Researcher: Let's start with the two sequences, numbered sequentially along each chain. The target is a GyrI-like domain-containing protein from Micrococcales, possibly one domain of it.
Target: MDEIRLMEVVEQPVAAVRARVPVEDLSRCIEQSLRTVLASVSARGARTAGPPFARYRAVAADAVDVEIGFPVDPVVEDSGEVISSTLPAARVVEAIHRGPYDHLAGAYAEIERWMFDHHLTPSEEMWEVYEAGPESDPDPNTWRTRIVWPTVALMLTERNPS
The binder is a 116-residue nanobody, and this is the first incumbent.
Starting nanobody: EVQLVESGGGLVQAGGSLRLFCAASGFTLDRYSIAWLRQAPGKRREWVALIDMFGDTDYADSVKDRFTISRDNAKNTVSLQMNSLKPEDTAIYFCARRSMFRVSLWGQGTQVTVSS

This is the structural model for those sequences.
Amino acid sequence: MDEIRLMEVVEQPVAAVRARVPVEDLSRCIEQSLRTVLASVSARGARTAGPPFARYRAVAADAVDVEIGFPVDPVVEDSGEVISSTLPAARVVEAIHRGPYDHLAGAYAEIERWMFDHHLTPSEEMWEVYEAGPESDPDPNTWRTRIVWPTVALMLTERNPS
Amino acid sequence: EVQLVESGGGLVQAGGSLRLFCAASGFTLDRYSIAWLRQAPGKRREWVALIDMFGDTDYADSVKDRFTISRDNAKNTVSLQMNSLKPEDTAIYFCARRSMFRVSLWGQGTQVTVSS
């Protein structure tokens, strides 16, 4: 996994679909939702402003609330199941996972350990940005997923880091 | 070595109770969401209960009001109290560390068998 960084991100307007799905259906849901969002953005004469994303919210263990779509410019209005939303401005830990998607759980564990070692607490919400995938190259070692994970500083024990 | 180890499984009569334990080594549980999942013969693995790092809990509908997940940070364990057990609760029960919805560490599982 590429370097893990603490940084600030700005608010990003997006067009997205929201769904609550079983975890085992997530890949299919992402694929369908991206097609739906892209078609809607194109039909409105707008453009995507970056790679697709999936934003995950905390939910029950068997299901996840997900928001899936594209950054847009200009901002688009709600149309059918496609909504206007934002990725929040936040202080985040960011990392790039290179490789197949079924190795992402290991990347998450590395980021969580890094946050623990740096006295940072992972937020309950985070997002993945799919910068390169099977559509660009069939070799999974070329695939690139940017993990963007907002932090909550640990309590008062972080006020005087040695 | 980072691992989760389940214990407390066994054979129990319908209507009985059992308490499962999940012990962590190589890391502290108090900063993670911990889930119990189960897999019955011939079925997909399903979630049972979750306790997040703030202590909030959630349960599958099929076990709500019968099962209680709790954590003991001093012992670095999570437990699952299972009451009013039914034959359909028969399964291998797994403890899992979660990062969001993704399992970052699995236990090996412990068998629970509920006879009628």
Which part of the target matters here?

Modeller: The site combines helices, strands and loops. Its greasy surface includes Val23, Leu26, Tyr56, Val64, Tyr108, Phe116, Met126 and Trp149, with small alanines at 58 and 60 to 63. Glu24, Glu112, Glu124 and Glu128 add negative charge. Nothing here is measured: structures and binding effects alike are computational predictions. The starting nanobody's placement on the target is uncertain, so its residues cannot be assigned contacts.

Researcher: Take the third complementarity-determining loop, CDR3, first. What does Arg98→Ile do?

Modeller: What Arg98 touches is unresolved. Predicted affinity decreases, and the incumbent stays. The mutant's placement is no clearer, but isoleucine gives up both positive charge and hydrogen bonding, which may be the cost.

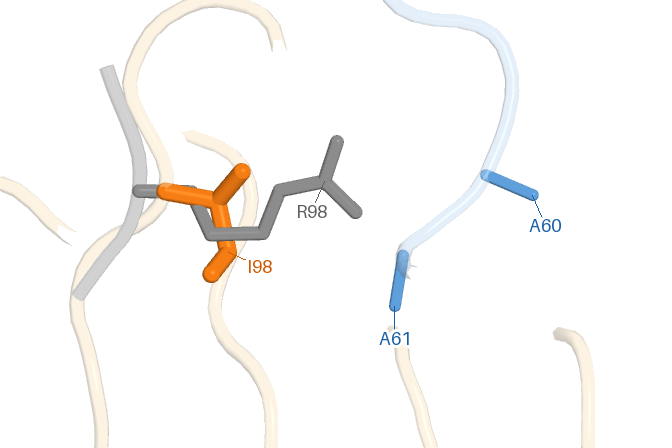
Close-up of Arg98→Ile with the target's Ala60 and Ala61; the old side chain is gray, the new one orange and the target's residues blue. Throughout, dashed lines are the polar contacts of just the one model drawn; the discussion ignores those that don't recur across predictions.

Researcher: Now four CDR3 substitutions together: Arg97→Lys, Ser99→Gly, Phe101→Leu and Ser104→Asp.

Modeller: None of the four old residues has a dependable contact to report. The predicted effect is negative, so the incumbent is kept. The new contacts are equally unclear. Asp104 brings negative charge to a site rich in glutamates, a possible handicap, but the blame cannot be divided among the four.

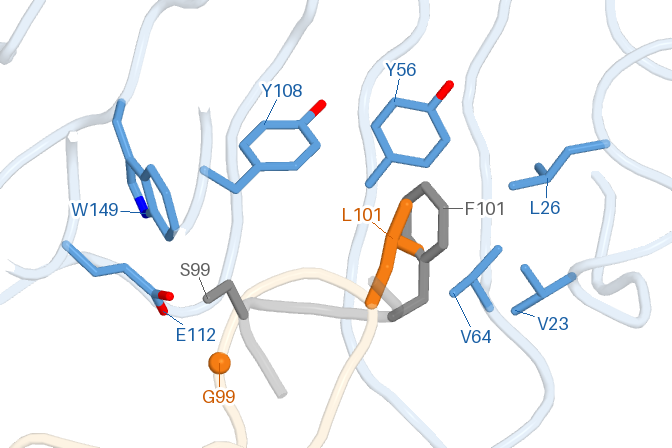
Close-up of Phe101→Leu and Ser99→Gly, with target residues including Val23, Leu26, Tyr56, Tyr108 and Glu112.

Researcher: Next, three CDR1 substitutions, Gly26→Gln, Arg31→Lys and Ala35→Pro, with Ser99→Gly in CDR3.

Modeller: Again, the old contacts are unknown. The model predicts a loss, and this mutant is dropped. Its own contacts stay unresolved. Proline restricts the backbone, so Pro35 may disturb the loop's support, though any of the four could contribute.

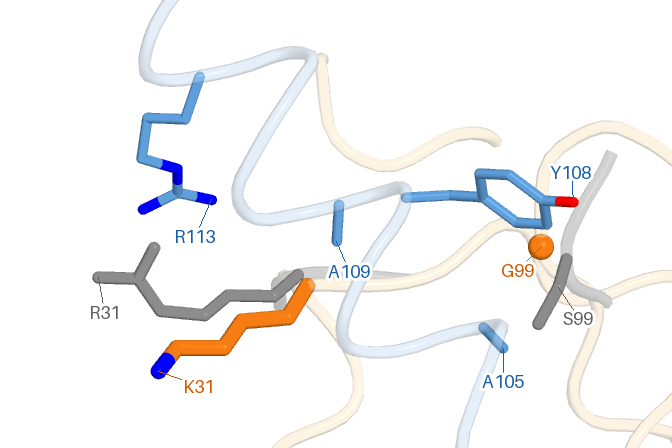
Close-up of Arg31→Lys and Ser99→Gly, the old binder laid onto the new pose, with the target's Ala105, Tyr108, Ala109 and Arg113.

Researcher: What about Phe101→Leu by itself?

Modeller: Phe101's partners are not established. Predicted affinity decreases for this single substitution, and the incumbent holds. No reliable new contact emerges. Leucine stays greasy but lacks the aromatic ring, so the ring may be what matters in this version of the loop.

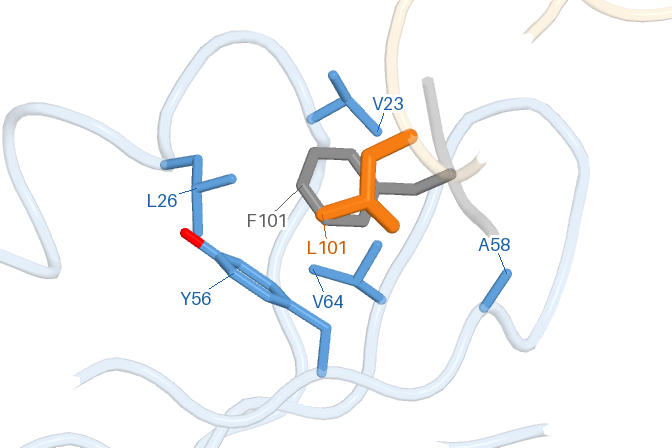
Close-up of Phe101→Leu with the target's Val23, Leu26, Tyr56, Ala58 and Val64.

Researcher: Suppose Leu101 comes with company: Tyr32→Gln in CDR1, plus Phe101→Leu, Val103→Leu and Ser104→Arg in CDR3.

Modeller: The old side chains have no assignable contacts. A predicted loss again, with the incumbent unchanged. The new ones cannot be placed reliably either. Losing the ring at 101 could account for it, since Leu101 alone is also predicted to be worse; the other three effects remain hidden.

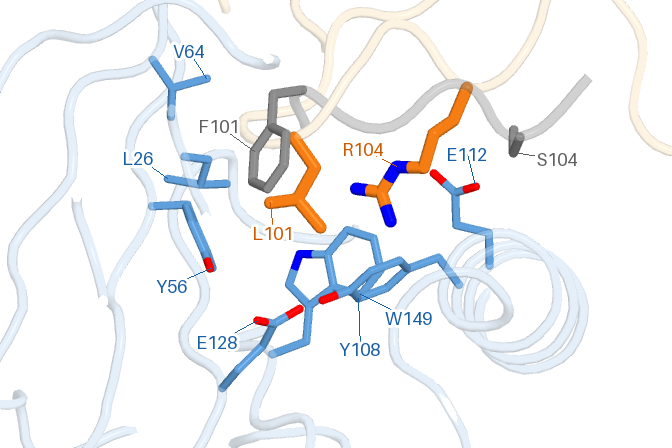
Close-up of Phe101→Leu and Ser104→Arg, with target residues including Leu26, Tyr56, Tyr108, Glu112 and Glu128.

Researcher: Histidine is aromatic too. How does Phe101→His fare alongside Ser99→Gly?

Modeller: Contacts for the original pair are undetermined. The predicted effect is negative, and the incumbent remains. The mutant's contacts are no better defined. Histidine keeps a ring but is more polar than phenylalanine, which may suit greasy surroundings less. Gly99 could equally be responsible.

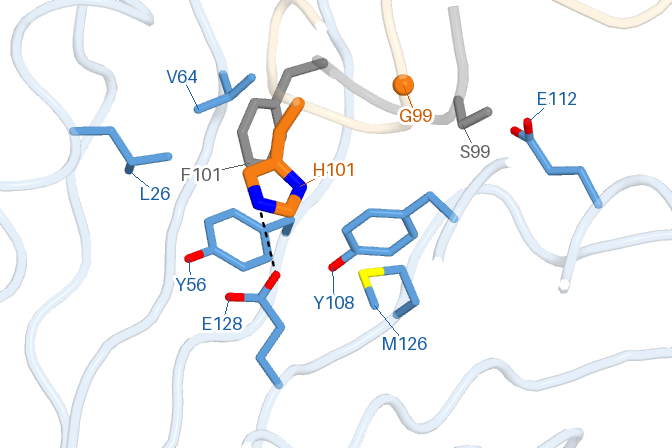
Close-up of Phe101→His and Ser99→Gly, with target residues including Leu26, Tyr56, Tyr108, Glu112 and Met126.

Researcher: And Phe101→Tyr, which adds only a hydroxyl?

Modeller: From the same unresolved starting contacts, predicted affinity is essentially unchanged, so the incumbent is not replaced. Tyr101's contacts are uncertain as well. Tyrosine preserves the large aromatic ring, which may be why it is tolerated.

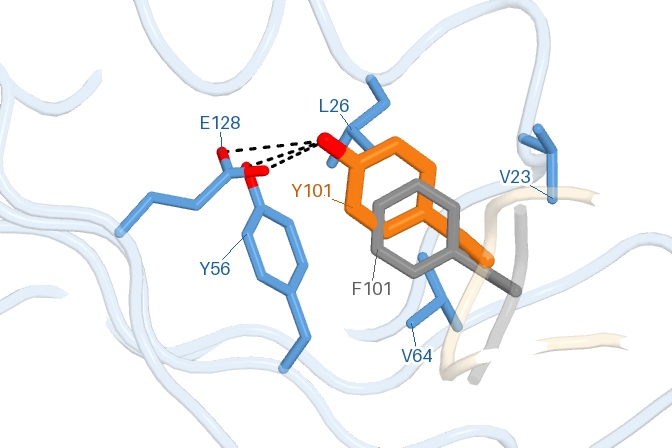
Close-up of Phe101→Tyr with the target's Val23, Leu26, Tyr56, Val64 and Glu128.

Researcher: Next, Arg97→Asn with Ser99→Phe.

Modeller: Neither Arg97 nor Ser99 has a trustworthy contact in the incumbent. The pair is predicted to lose affinity and is not carried forward. Its contacts also stay unclear. Asn97 removes a positive charge near an acidic site, a plausible cost, but the bulk of Phe99 may matter as much.

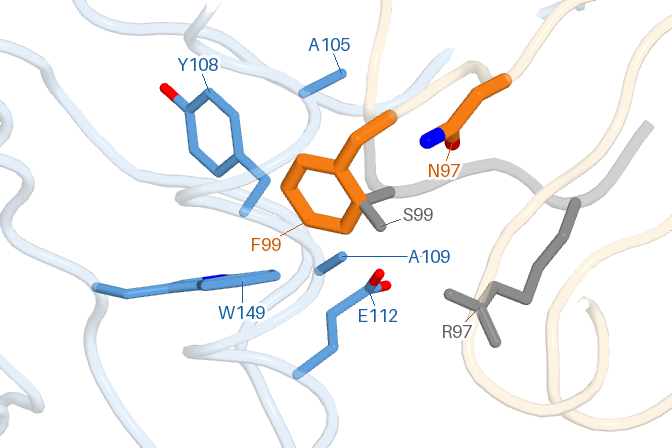
Close-up of Ser99→Phe and Arg97→Asn with the target's Ala105, Tyr108, Ala109, Glu112 and Trp149.

Researcher: Moving to CDR2, what does Asp58→Ile do?

Modeller: Asp58's role is undefined at this stage. The swap is predicted to be neutral, and the incumbent stays. Ile58 has no clear contacts, so nothing at the interface explains why exchanging a charged side chain for a greasy one makes so little difference.

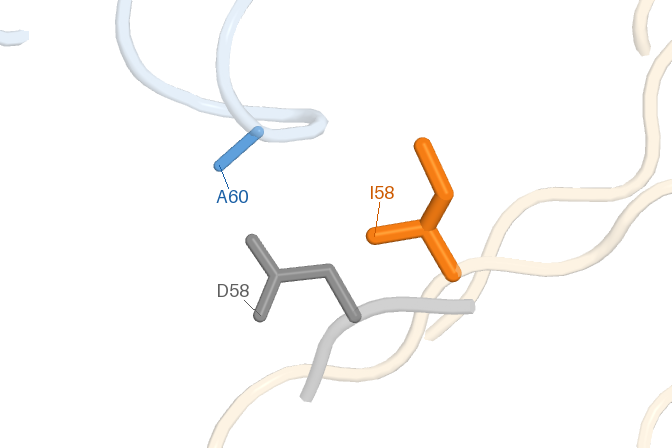
Close-up of Asp58→Ile with the target's Ala60.

Researcher: In CDR1, how about Thr28→Leu?

Modeller: No contact can be credited to Thr28. There is no appreciable predicted change, so the incumbent is retained. Leu28 gains no identifiable contact either, and the model offers no firm reason.

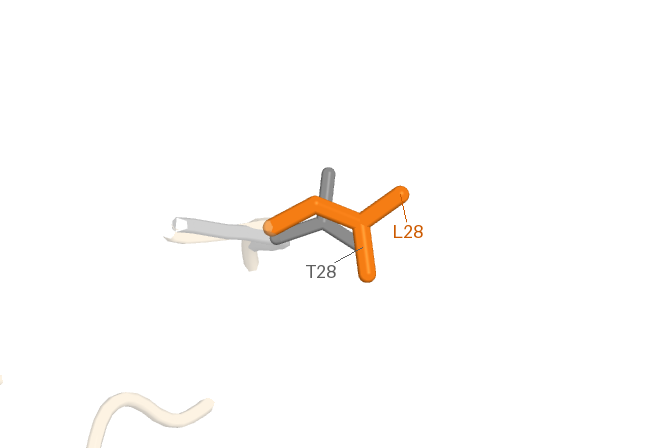
Close-up of Thr28→Leu, the old binder laid onto the new pose, with no target residue close enough to be drawn.

Researcher: Staying in CDR1, consider Tyr32→Arg.

Modeller: Tyr32's contacts are likewise unknown. Predicted affinity increases, and this mutant becomes the incumbent. Its placement is now clear enough to discuss contacts: Arg32 forms a salt bridge with the target's Glu112. Opposite charges offer a simple likely reason.

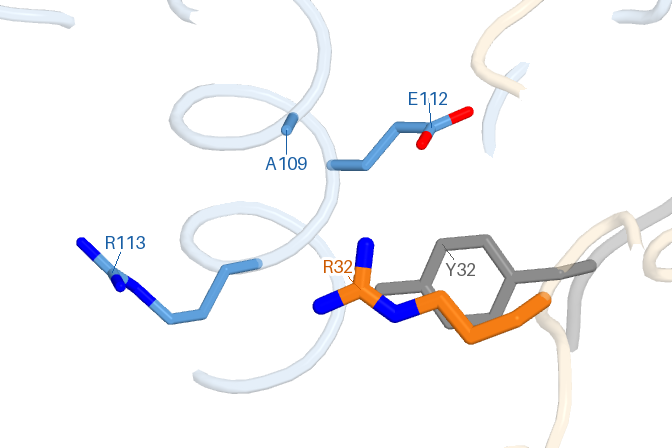
Close-up of Tyr32→Arg with the target's Ala109, Glu112 and Arg113.

Researcher: On that Arg32 background, try Arg31→Ile in CDR1 with Arg97→Asn, Ser99→Asp and Val103→Ile in CDR3. What do the old residues touch?

Modeller: Arg31 rests against the target's Phe116. Ser99 packs against Tyr108 and hydrogen-bonds to Glu112, while Arg97 and Val103 make only light contact with Ala109 and Ala105. The predicted loss is large, and the incumbent stands. The new placement is uncertain, so no replacement contacts can be named. Asp99 could repel the nearby Glu112, but four simultaneous changes prevent a firm assignment.

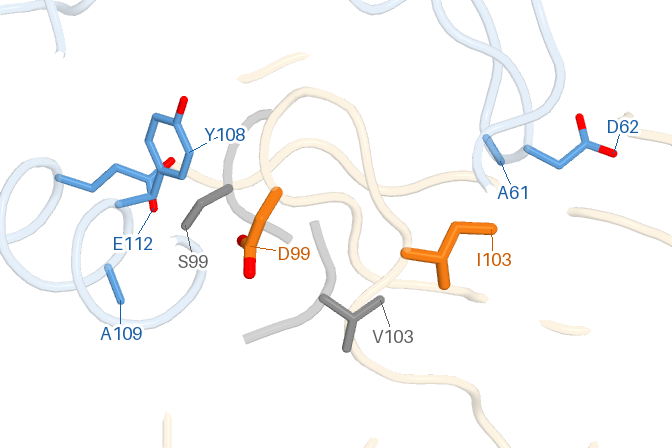
Close-up of Ser99→Asp and Val103→Ile with the target's Ala61, Asp62, Tyr108, Ala109 and Glu112.

Researcher: Phe101→Pro alone, then?

Modeller: Phe101 sits against the target's Val23, Leu26, Tyr56 and Val64. Predicted affinity decreases sharply, leaving the incumbent in place. Pro101 has no reliable contacts to compare. Proline is smaller and has no aromatic ring, so it probably fills this greasy patch less well in the present loop.

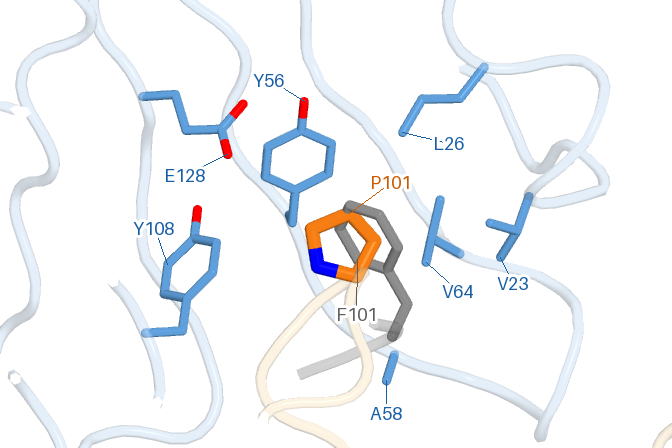
Close-up of Phe101→Pro, with target residues including Val23, Leu26, Tyr56, Val64 and Tyr108.

Researcher: Another group: Asp30→Asn in CDR1 with Ser99→Gly, Arg102→His and Ser104→Pro in CDR3.

Modeller: Asp30 has no lasting contact with the target. Ser99 has its Tyr108 packing and Glu112 hydrogen bond; Arg102 packs against Leu104, Ala105 and Tyr108 and forms a salt bridge with Glu128; Ser104 lies against Ala105. The predicted effect is strongly negative, and the mutant is set aside. Its contacts cannot be resolved. Histidine is often uncharged, so weaker pairing with Glu128 may contribute, without isolating His102 as the cause.

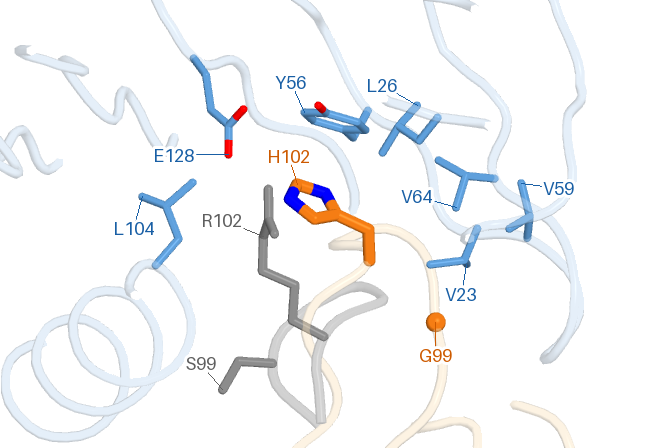
Close-up of Arg102→His and Ser99→Gly, with target residues including Val23, Leu26, Tyr56, Leu104 and Glu128.

Researcher: Now Met53→Ser in CDR2 joins Ser99→Val, Phe101→Pro and Arg102→Tyr in CDR3. What is being exchanged?

Modeller: Met53 makes slight contact with the target's Pro122. Ser99, Phe101 and Arg102 have the contacts already described: Tyr108 and Glu112 for Ser99, the greasy patch for Phe101, and the helix plus Glu128 for Arg102. The combination brings a predicted gain and becomes the incumbent.

Ser53 has no stable target contact. Val99 packs against Tyr108 and Trp149, and Pro101 against Leu26 and Tyr56. Tyr102 keeps the packing on Leu104, Ala105 and Tyr108 and hydrogen-bonds to Tyr56 and Glu128. Elsewhere, the binder's Trp47 gains Val23 and Leu50 gains Ala60, while Arg98 loses Ala61 and Met100 loses Arg57. Asp52 also ends up near Glu124, a like-charge pairing that looks unhelpful. Tyr102's mix of aromatic packing and hydrogen bonding may offset the lost salt bridge. Pro101 does poorly alone, so its acceptance here seems to depend on its companions.

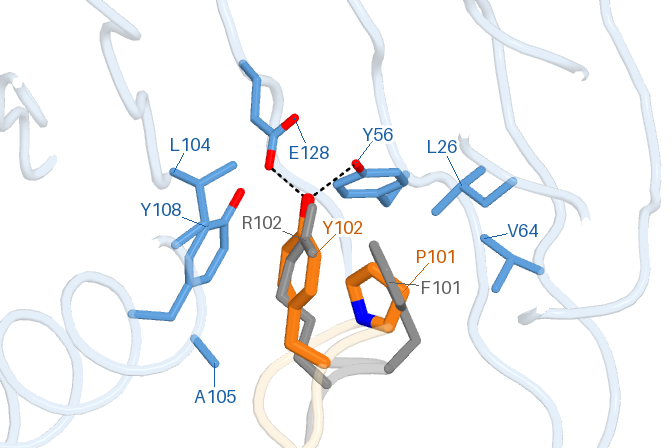
Close-up of Arg102→Tyr and Phe101→Pro, with target residues including Leu26, Tyr56, Val64, Tyr108 and Glu128.

Researcher: With those four in place, what does Arg31→Phe do?

Modeller: Arg31 only grazes the target's Phe116 here. Predicted affinity falls by a large margin, and the incumbent is unchanged. Phe31 has no dependable contact. Loss of positive charge may play a part, but one light contact does not explain so large an effect.

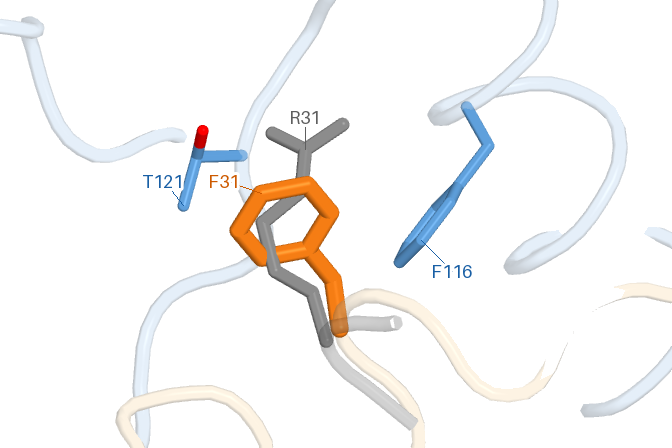
Close-up of Arg31→Phe, the variant laid onto the earlier design's pose, with the target's Phe116 and Thr121.

Researcher: And Pro101→Phe together with Tyr102→Val?

Modeller: Pro101 packs against Leu26 and Tyr56; Tyr102 covers Leu104, Ala105 and Tyr108 and hydrogen-bonds to Tyr56 and Glu128. The model predicts a loss, so the incumbent stays. The new contacts are unresolved. Valine's side chain cannot form Tyr102's hydrogen bonds, a likely cost, although Phe101 changes at the same time.

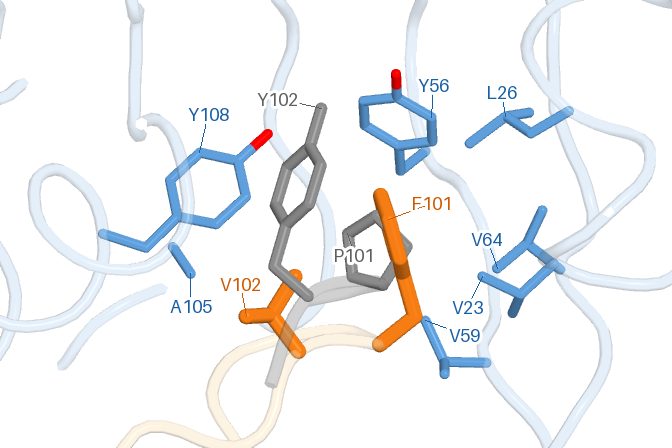
Close-up of Pro101→Phe and Tyr102→Val, with target residues including Val23, Leu26, Tyr56, Ala105 and Tyr108.

Researcher: Consider Ser33→Thr in CDR1 with Met100→Gly in CDR3.

Modeller: Ser33 has no settled contact, whereas Met100 packs against the target's Tyr56, Tyr108, Met126 and Trp149. The predicted gain is large, and this mutant becomes the incumbent.

Thr33 lightly touches Ala58. Gly100 retains only slight contacts, with Tyr56, Ala58, Val64 and Met126. Elsewhere, Phe27 gains packing on Phe116 and Arg32 on Pro122; Leu50 shifts from Ala60 to Ala58, and Asp58 loses its packing on Ala61. Direct contacts at position 100 shrink, so they do not explain the gain. Glycine's small size may relieve crowding and let the surroundings adjust, but the two substitutions are not separated.

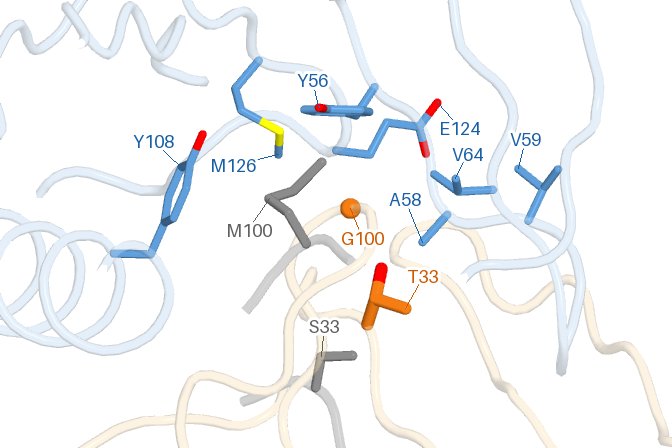
Close-up of Met100→Gly and Ser33→Thr, with target residues including Tyr56, Ala58, Tyr108, Glu124 and Met126.

Researcher: Which design is best overall, and how does it compare with the start?

Modeller: The Thr33/Gly100 mutant is the overall best, with a large predicted gain over the starting nanobody and a confidently modelled interface.
Final nanobody: EVQLVESGGGLVQAGGSLRLFCAASGFTLDRRTIAWLRQAPGKRREWVALIDSFGDTDYADSVKDRFTISRDNAKNTVSLQMNSLKPEDTAIYFCARRVGPYVSLWGQGTQVTVSS

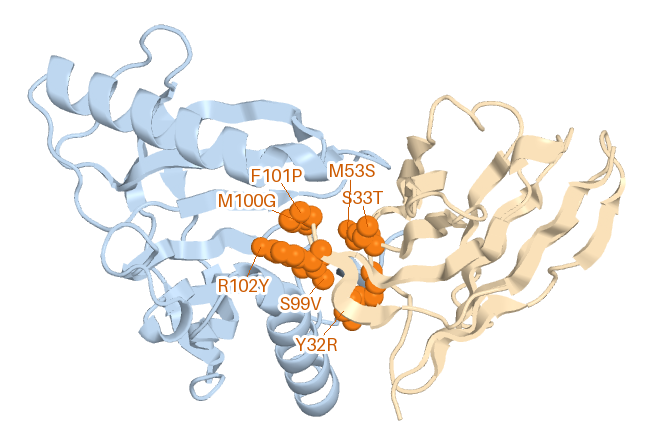
The whole final complex, with the target pale blue, the binder pale orange and the side chains that differ from the start shown as orange spheres.

Researcher: So what does this target want from a binder?

Modeller: The predictions favor positive charge facing Glu112. In the final model, the binder's Arg32 and Arg97 both form salt bridges with it, and Ser104 adds a hydrogen bond. Only the Arg32 substitution is isolated as a gain; changes at 97 and 104 lose only within groups. On the framework, Arg44 pairs with Glu24.

Arg31 and Arg98 are also worth keeping. Phe31 and Ile98 are each predicted to be worse as single substitutions. Arg31 packs against Thr121, while Arg98 packs on Ala58 and hydrogen-bonds to the backbone of Ala60, Ala61 and Ala63.

The center of CDR3 needs a compact, greasy fit. Val99 packs against Tyr108, Met126 and Trp149; Gly, Phe and Asp at 99 appear only in losing groups, so their separate effects are unknown. Gly100 arrives with Thr33 and shares the credit. Position 101 depends on context: an aromatic ring seems useful in the original loop, while proline is accepted beside Val99 and Tyr102, where it meets Leu26, Tyr56 and Val64. Tyr102 suits its spot by packing on Leu104, Ala105 and Tyr108 while hydrogen-bonding to Glu128. His102 and Val102 occur in losing groups.

In CDR2, Leu50 covers the alanine-rich loop and Ser53 hydrogen-bonds to Glu124. Asp58 hydrogen-bonds to the backbone of Ala61, yet Ile58 is neutral in the starting design, so its importance in the final one is untested. Leu28 is also neutral there.

The main things to avoid are added negative charge near the glutamates and the loss of arginines that face the site. Asp52, still close to Glu124, is a reasonable position to examine next, though no substitution there has been tried.